The starting design is a minibinder of 89 residues, set against thiamine phosphate synthase from Weissella confusa. The target sequence shown may be just one domain of the enzyme.

Target: MTFKAEQLASTLVIGSQYVDDVAGFVAQAVKAGVSMVILNEAQLTGVEKQNLAEYIRDVTRTADVAFMIADDVALAAAVGADGVYITAIVTK

Starting design: QITLKMFVIYFKHKIKAVLDFLEKLEDAFKDTADDFEKLVEKAEEIMEEFEEDNPDVEIDMTVNFYNEDGDGDDDYDEAEFSFLIIFPR

Backbone model:
Amino acid sequence: MTFKAEQLASTLVIGSQYVDDVAGFVAQAVKAGVSMVILNEAQLTGVEKQNLAEYIRDVTRTADVAFMIADDVALAAAVGADGVYITAIVTK
Amino acid sequence: QITLKMFVIYFKHKIKAVLDFLEKLEDAFKDTADDFEKLVEKAEEIMEEFEEDNPDVEIDMTVNFYNEDGDGDDDYDEAEFSFLIIFPR
């Protein structure tokens, strides 16, 4: 599947700071037909974060849903995410 | 095992290219923070150079500007850049 900008219109941004069961929520969202999932994980680190990302990658890949990781370029590469989402704030 | 080694080498080069891009952006943001229009122009130049060198990677940039108190109409205090960097399949 070739990624296109219009896939952002039904995007889920998720992380354990938002819901108790991220994996379950993503599975339901993918079944409901979201076009993209962005993992913006602020609480889990290390192995727990990677295990979550790997699970989400598997679920999204199976359903042909785009998967992005916020900020963590190394994790995105490690789990084969479709890309990264980076935010930079510049203050005068 | 040979197949695994080649796959890992490919990922290392793409990660490095993305990290180099982010470093250039960081340097540009430090150097040009007092002029948001020039900052956007410089970010676009860096982004276009990256896409020319890495045509299999797509970058979508969005910029939002903010005021300190939210009702000022003269100057913006803050610019938020968002980059969606899309790897090849």

The binder's second strand, from Asp77 to Phe87, runs antiparallel to the target's stretch from Asp82 to Lys92, joined to it by backbone hydrogen bonds. The binder's first helix lies across the target's Val73, Ala77, Ile86, Ala88 and Val90, and its second helix covers Val90 and Lys92. None of these binders has been made or tested, so all structures and binding outcomes here are computed.

Round 1 introduces E58Q, and the predicted verdict is no change in binding. Position 58 is on the binder's first strand, where neither glutamate nor glutamine keeps a steady contact with the target, so removing the charge seems to matter little. The starting design remains the best design so far.

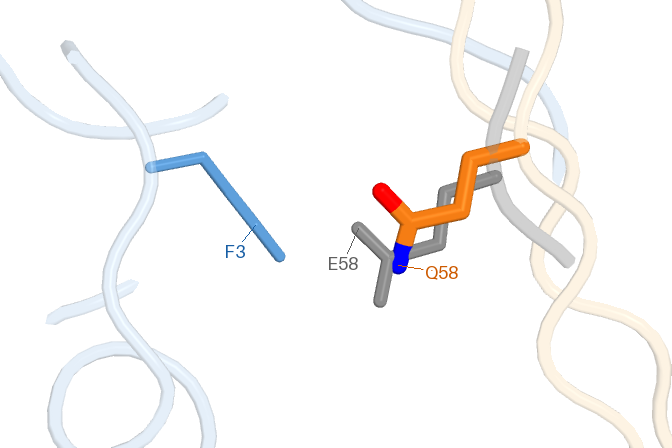
E58Q near the target's Phe3, with the old side chain in gray, the new one in orange and target residues in blue. The close-ups each come from a single predicted structure, whose polar contacts are dashed; the text goes by what most predictions agree on, which may be fewer bonds.

Round 2 puts V18K+L19M on the binder: predicted binding is level with the best design so far. Both original first-helix residues rest on the target's Val73. Lys18 keeps that contact, reaches the target's Ile86 and hydrogen-bonds to the backbone of its Asp71. Met19, however, loses touch with the target, and the binder's Ile15 comes off the target's Ala77. Gains and losses may cancel, and neither edit is kept.

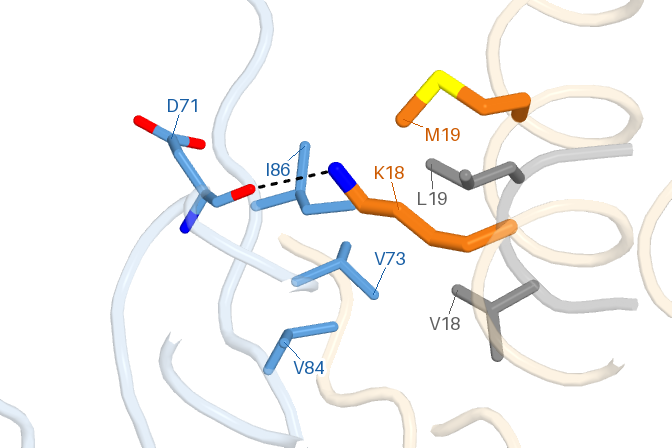
V18K+L19M with the target's Asp71, Val73, Val84 and Ile86.

In round 3, the I85A variant is compared with the best design so far, and its predicted binding is far worse. The binder's Ile85 pairs with the target's Val84 through the backbone and also packs against it. With alanine, no reliable binding arrangement emerges. Alanine can still make the backbone bonds, so the likely loss is the branched side chain, which both buries hydrophobic surface and favors a strand. The edit is dropped.

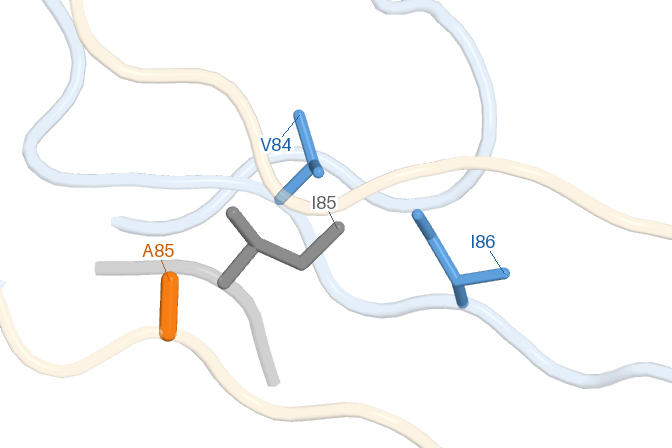
I85A beside the target's Val84 and Ile86.

If F36P+F83L+F87H is introduced, as in round 4, the prediction is a large impairment. The binder's Phe36 covers the target's Val90 and Lys92, Phe83 lies on its Ile86, and Phe87 sits against its Ala76, Asp82 and Gly83. The variant cannot be placed with confidence and is discarded. Proline may disrupt the second helix, and the other edits shrink nonpolar surfaces, but their effects cannot be separated.

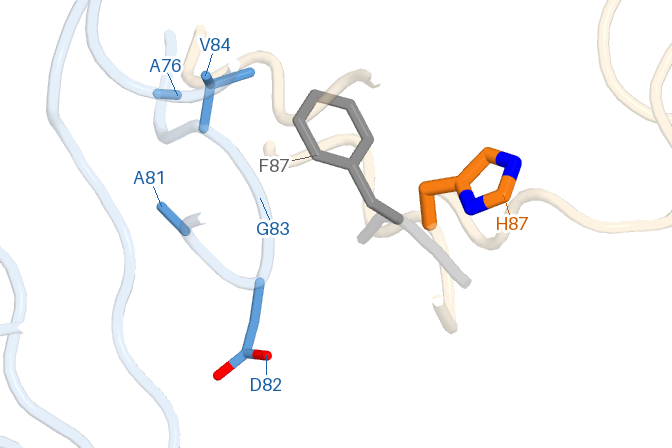
F87H, overlaid on the earlier design's pose, with the target's Ala76 and Ala81 through Val84.

Round 5, F83H+R89W on the binder: expected binding falls sharply. Histidine puts a polar ring where Phe83 meets the target's hydrophobic Ile86, while tryptophan replaces a terminal arginine that only grazes the target's Asp64. The complex becomes uncertain. Position 83 is the likelier cause, though it is not tested alone, and both edits are dropped.

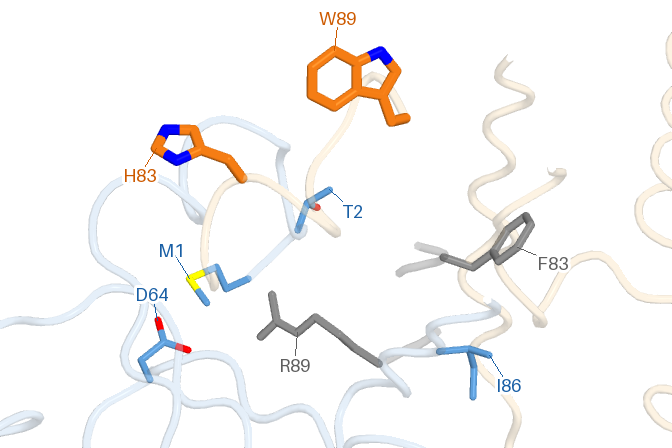
F83H+R89W, overlaid on the earlier pose, with the target's Met1, Thr2, Asp64 and Ile86.

Round 6 weighs L39V+I85S against the best design so far, and modelled binding is much worse. Valine shortens the second-helix leucine that touches the target's Val90, and serine removes the hydrophobic bulk against the target's Val84. No dependable pose remains, and the pair is set aside. Given round 3, the small side chain at 85 could be enough to explain this.

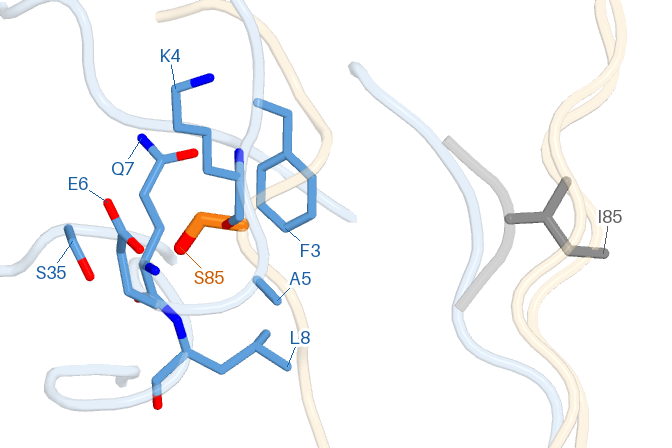
I85S, overlaid on the earlier pose, with the target's Phe3 through Leu8 and Ser35.

With L39I+A79R in round 7, the predicted verdict is a large impairment. The binder's Leu39 and Ala79 both meet the target's Val90, the first by packing and the second through the backbone. Arginine may be too long and charged for this hydrophobic spot, and isoleucine may fit the helix less well. The variant has no trustworthy placement to distinguish these ideas and is not kept.

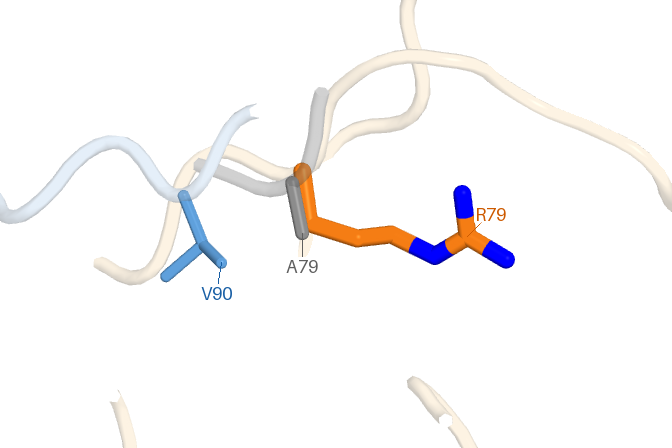
A79R beside the target's Val90.

Round 8, L39M+I85Q on the binder: computed binding is far below the best design so far. Methionine keeps a nonpolar group at the position facing the target's Val90, but glutamine offers a polar amide to its Val84. The pose is unresolved and the edits are dropped. Side-chain length alone probably cannot replace isoleucine at 85, although the edit at 39 may contribute.

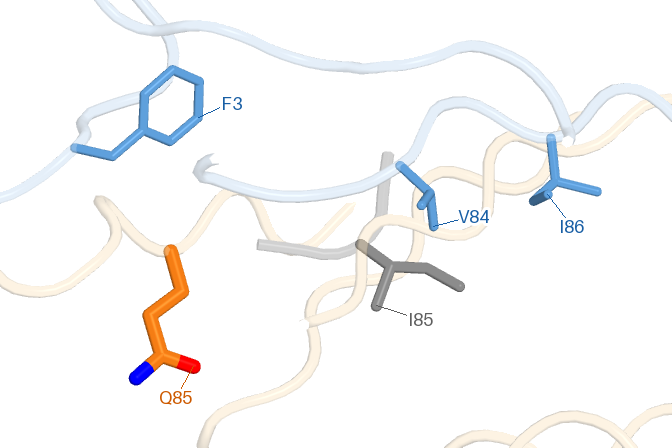
I85Q, overlaid on the earlier pose, with the target's Phe3, Val84 and Ile86.

The round 9 variant, V18R+E58M+F87K, is predicted to bind far worse than the best design so far. No firm arrangement is found, and it is discarded. Position 58 makes no steady contact, and position 18, over the target's Val73, accepted lysine in round 2. Suspicion therefore falls on exchanging the Phe87 ring, which lies against the target's Ala76 and Gly83, for a flexible charged chain.

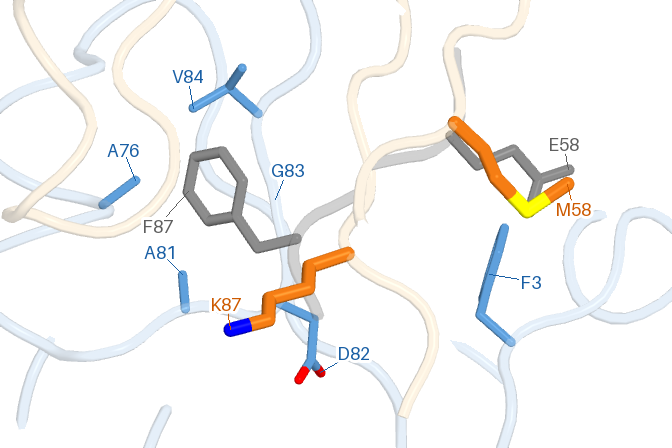
F87K and E58M, overlaid on the earlier pose, with the target's Phe3, Ala76 and Ala81 through Val84.

If E58R is introduced, in round 10, no change in binding is expected. Arginine, like the glutamate it replaces, forms no lasting contact with the target, so even reversing the charge here appears unimportant. The starting design stays in place.

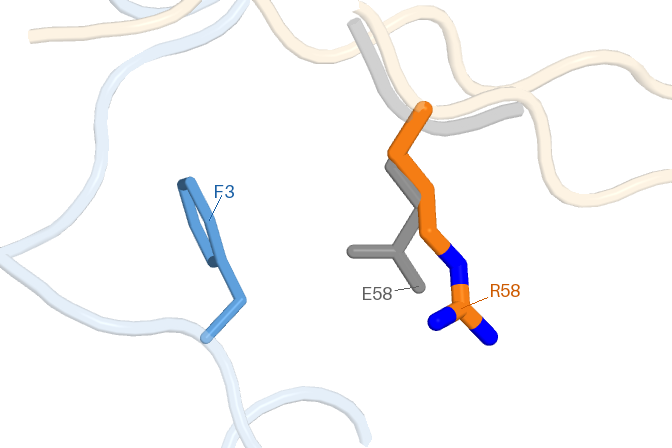
E58R near the target's Phe3.

Round 11, I85W+I86Y on the binder: predicted binding drops steeply. Large rings replace Ile85, which packs against the target's Val84, and the binder's Ile86, which only brushes the target's Met68, Asp82 and Gly83. The complex cannot be modelled convincingly, and both edits are dropped. Smaller, polar and now bulkier replacements at 85 all accompany large predicted losses, suggesting a need for isoleucine's particular shape, though only alanine is tested alone.

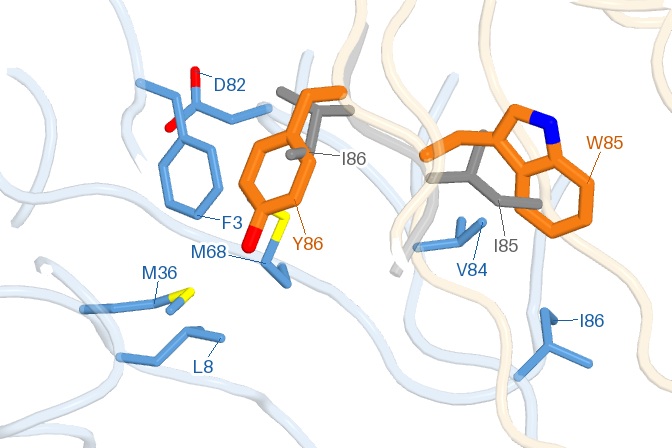
I85W+I86Y, overlaid on the earlier pose, with target residues including Met68, Asp82, Val84 and Ile86.

Round 12 compares L22N+L39R+E78Q with the best design so far, and predicted binding is about equivalent. Asn22 hardly reaches the target's Ile86, where leucine packed, while Arg39 and Gln78 give up contacts with the target's Val90 and Ile89. These losses do not explain a tie. The binder also adopts a different pose, so the result says little about tolerance in the original one. The edits are not kept.

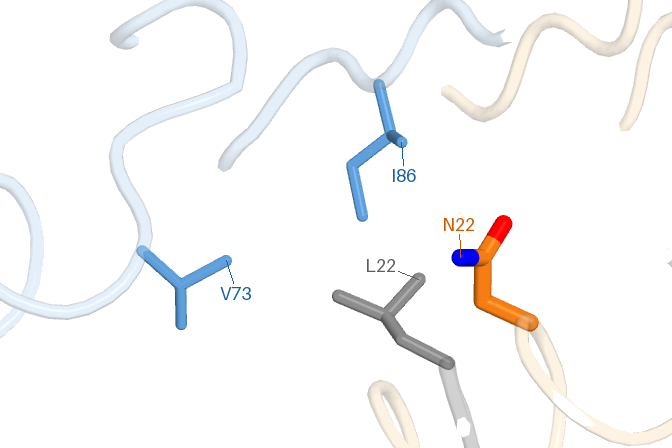
L22N with the target's Val73 and Ile86.

When F11Q+F87W is introduced in round 13, the predicted verdict is improvement. Trp87 keeps phenylalanine's packing on the target's Ala76, Asp82 and Gly83 and its backbone bond to Asp82. It also reaches the target's Val84 and hydrogen-bonds to the backbone of Ala81, as an indole NH can and a phenyl ring cannot. Gln11 gives up the contact with the target's Ala77, and the binder's Ile15 takes over from Val18 on the target's Val73. Tryptophan is the plausible source of the gain, though it is not isolated. Both edits are carried forward in the new best design so far.

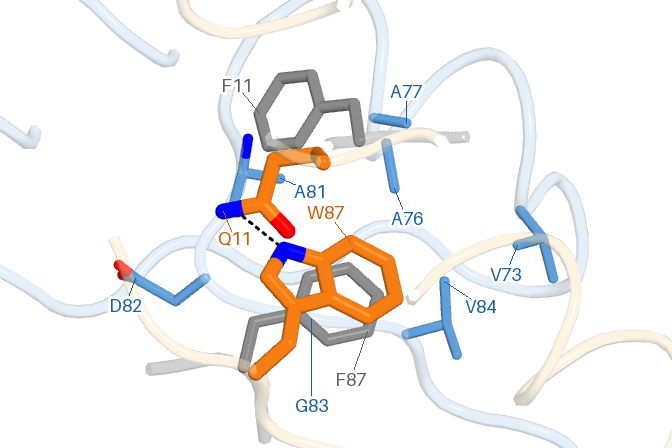
F11Q+F87W with the target's Val73, Ala76, Ala77 and Ala81 through Val84.

Round 14, F36A+Y76H+F81M on the binder: modelled binding is down heavily. The edits remove two rings from the target's Val90 and alter a loop tyrosine that just skims its Lys92. The variant finds no reliable seat and is dropped. Cutting Phe36 back to alanine may leave Val90 poorly covered, but any of the edits could contribute.

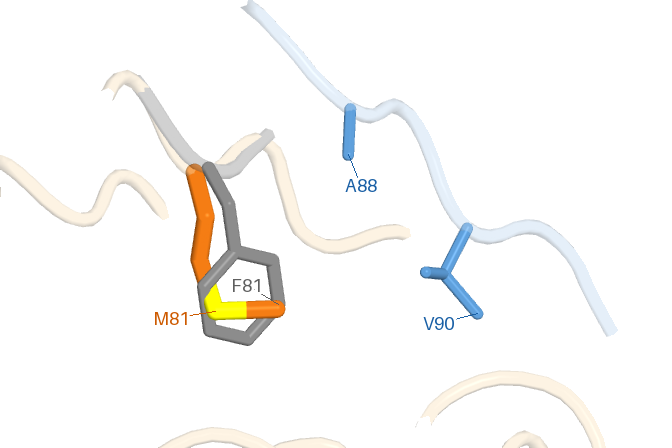
F81M with the target's Ala88 and Val90.

In round 15, I15K+F29H is set against the best design so far, and its computed binding is far worse. On the binder's first helix, Ile15 covers the target's Val73 and Ala77, and Phe29 covers its Ala88 and Val90. Charged or polar groups probably suit neither nonpolar patch. The pose becomes uncertain, and neither edit is kept.

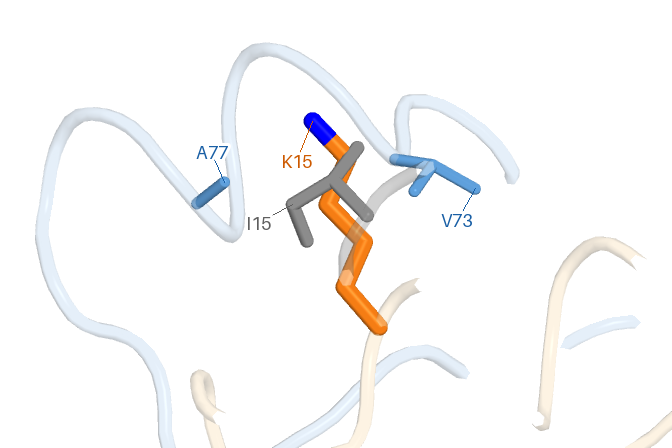
I15K with the target's Val73 and Ala77.

If K14I+A79V+F81L is introduced, in round 16, binding is predicted to improve. Val79 keeps its backbone bond to the target's Val90 and now packs against it too. Leu81 keeps its backbone bond to the target's Ala88 but no longer touches Val90, so the two may be redistributing bulk around that residue. The binder's Ser82 gains a hydrogen bond to the target's Thr87, and Glu80 settles on its Ile89. Ile14, like the lysine before it, has no steady target contact. The credit cannot be divided, and all three edits pass into the best design so far.

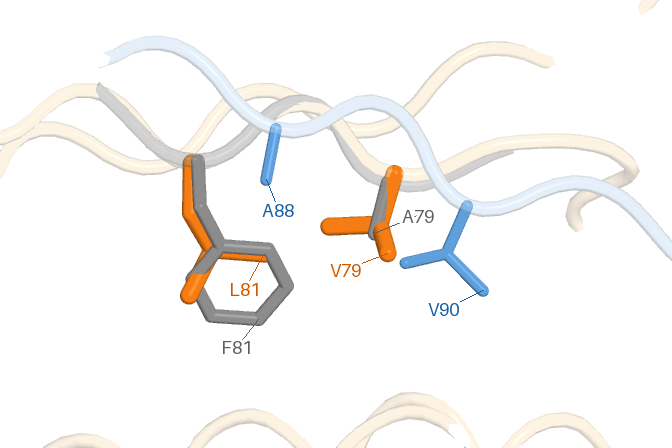
A79V and F81L with the target's Ala88 and Val90.

Round 17, S82W+W87H on the binder: expected binding is far lower. Tryptophan replaces a small serine that hydrogen-bonds to the target's Tyr85 and Thr87, while histidine shrinks the ring spanning the target's Ala76 and Val84. Crowding at 82 or lost packing at 87 could explain why no credible complex forms. Both edits are dropped.

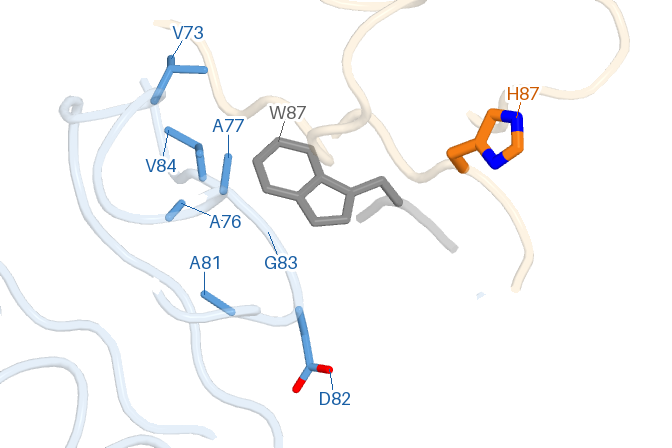
W87H with the target's Val73, Ala76, Ala77 and Ala81 through Val84.

Round 18 compares I15L+F36L+S82H with the best design so far, and predicted binding is worse. Leu15 keeps both helix contacts, and His82 keeps the hydrogen bonds to the target's Tyr85 and Thr87 while adding packing on Thr87. Leu36, however, touches only the target's Lys92, and the binder's Val79 also leaves Val90. Other contacts shift in both directions along the strand. Uncovering the target's Val90 is a plausible cause, and the variant is set aside.

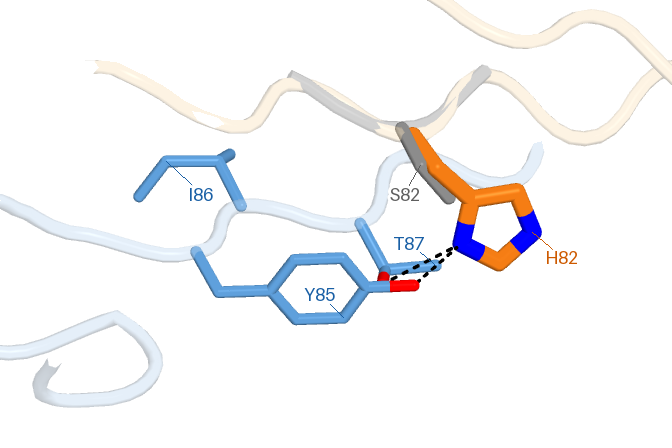
S82H with the target's Tyr85, Ile86 and Thr87.

With S82N in round 19, the predicted verdict is improvement. Asparagine, like serine, hydrogen-bonds to the target's Tyr85 and Thr87 and packs against Tyr85. Next door, the binder's Phe83 regains its packing on the target's Ile86. The gain belongs to this edit alone, but the contacts barely explain it; the amide may reach the two hydroxyl groups with better geometry. The edit is kept.

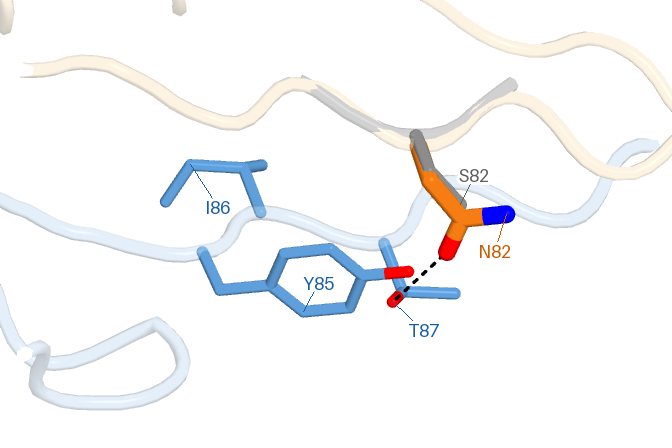
S82N with the target's Tyr85, Ile86 and Thr87.

The best design overall carries F11Q+K14I+A79V+F81L+S82N+F87W. It is predicted to bind far better than the starting design, with a confidently modelled interface in which the binder's Ile86 also packs on the target's Met68 and Arg89 forms a salt bridge with the target's Asp82.

Final design: QITLKMFVIYQKHIIKAVLDFLEKLEDAFKDTADDFEKLVEKAEEIMEEFEEDNPDVEIDMTVNFYNEDGDGDDDYDEVELNFLIIWPR

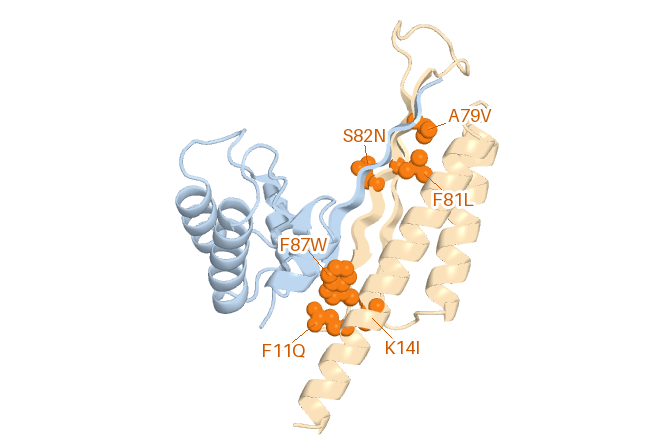
The whole final complex, with the target in pale blue, the binder in pale orange and side chains that differ from the start as orange spheres.

The predictions favor a binder that pairs a strand with the target's Asp82 to Lys92 and covers the adjoining nonpolar surface. The clearest preferences, each from a single edit, are isoleucine over alanine at binder position 85, against the target's Val84, and asparagine over serine at 82, facing its Tyr85 and Thr87. Combined edits point to tryptophan at 87, for packing and a hydrogen bond to the target's Ala81 backbone, and phenylalanine at 83, over its Ile86. They also favor hydrophobic cover for the target's Val90 from Phe29, Phe36, Leu39 and Val79, with Leu81 alongside, and an aliphatic residue at 15 over the target's Val73 and Ala77. Charge at binder position 58 appears to matter little. The changes to avoid, judging mostly from combined edits, are small, polar or oversized residues at 85, histidine or lysine at 87, smaller side chains at 36 or 83, tryptophan at 82, and charged or polar groups at 15, 29 and 79.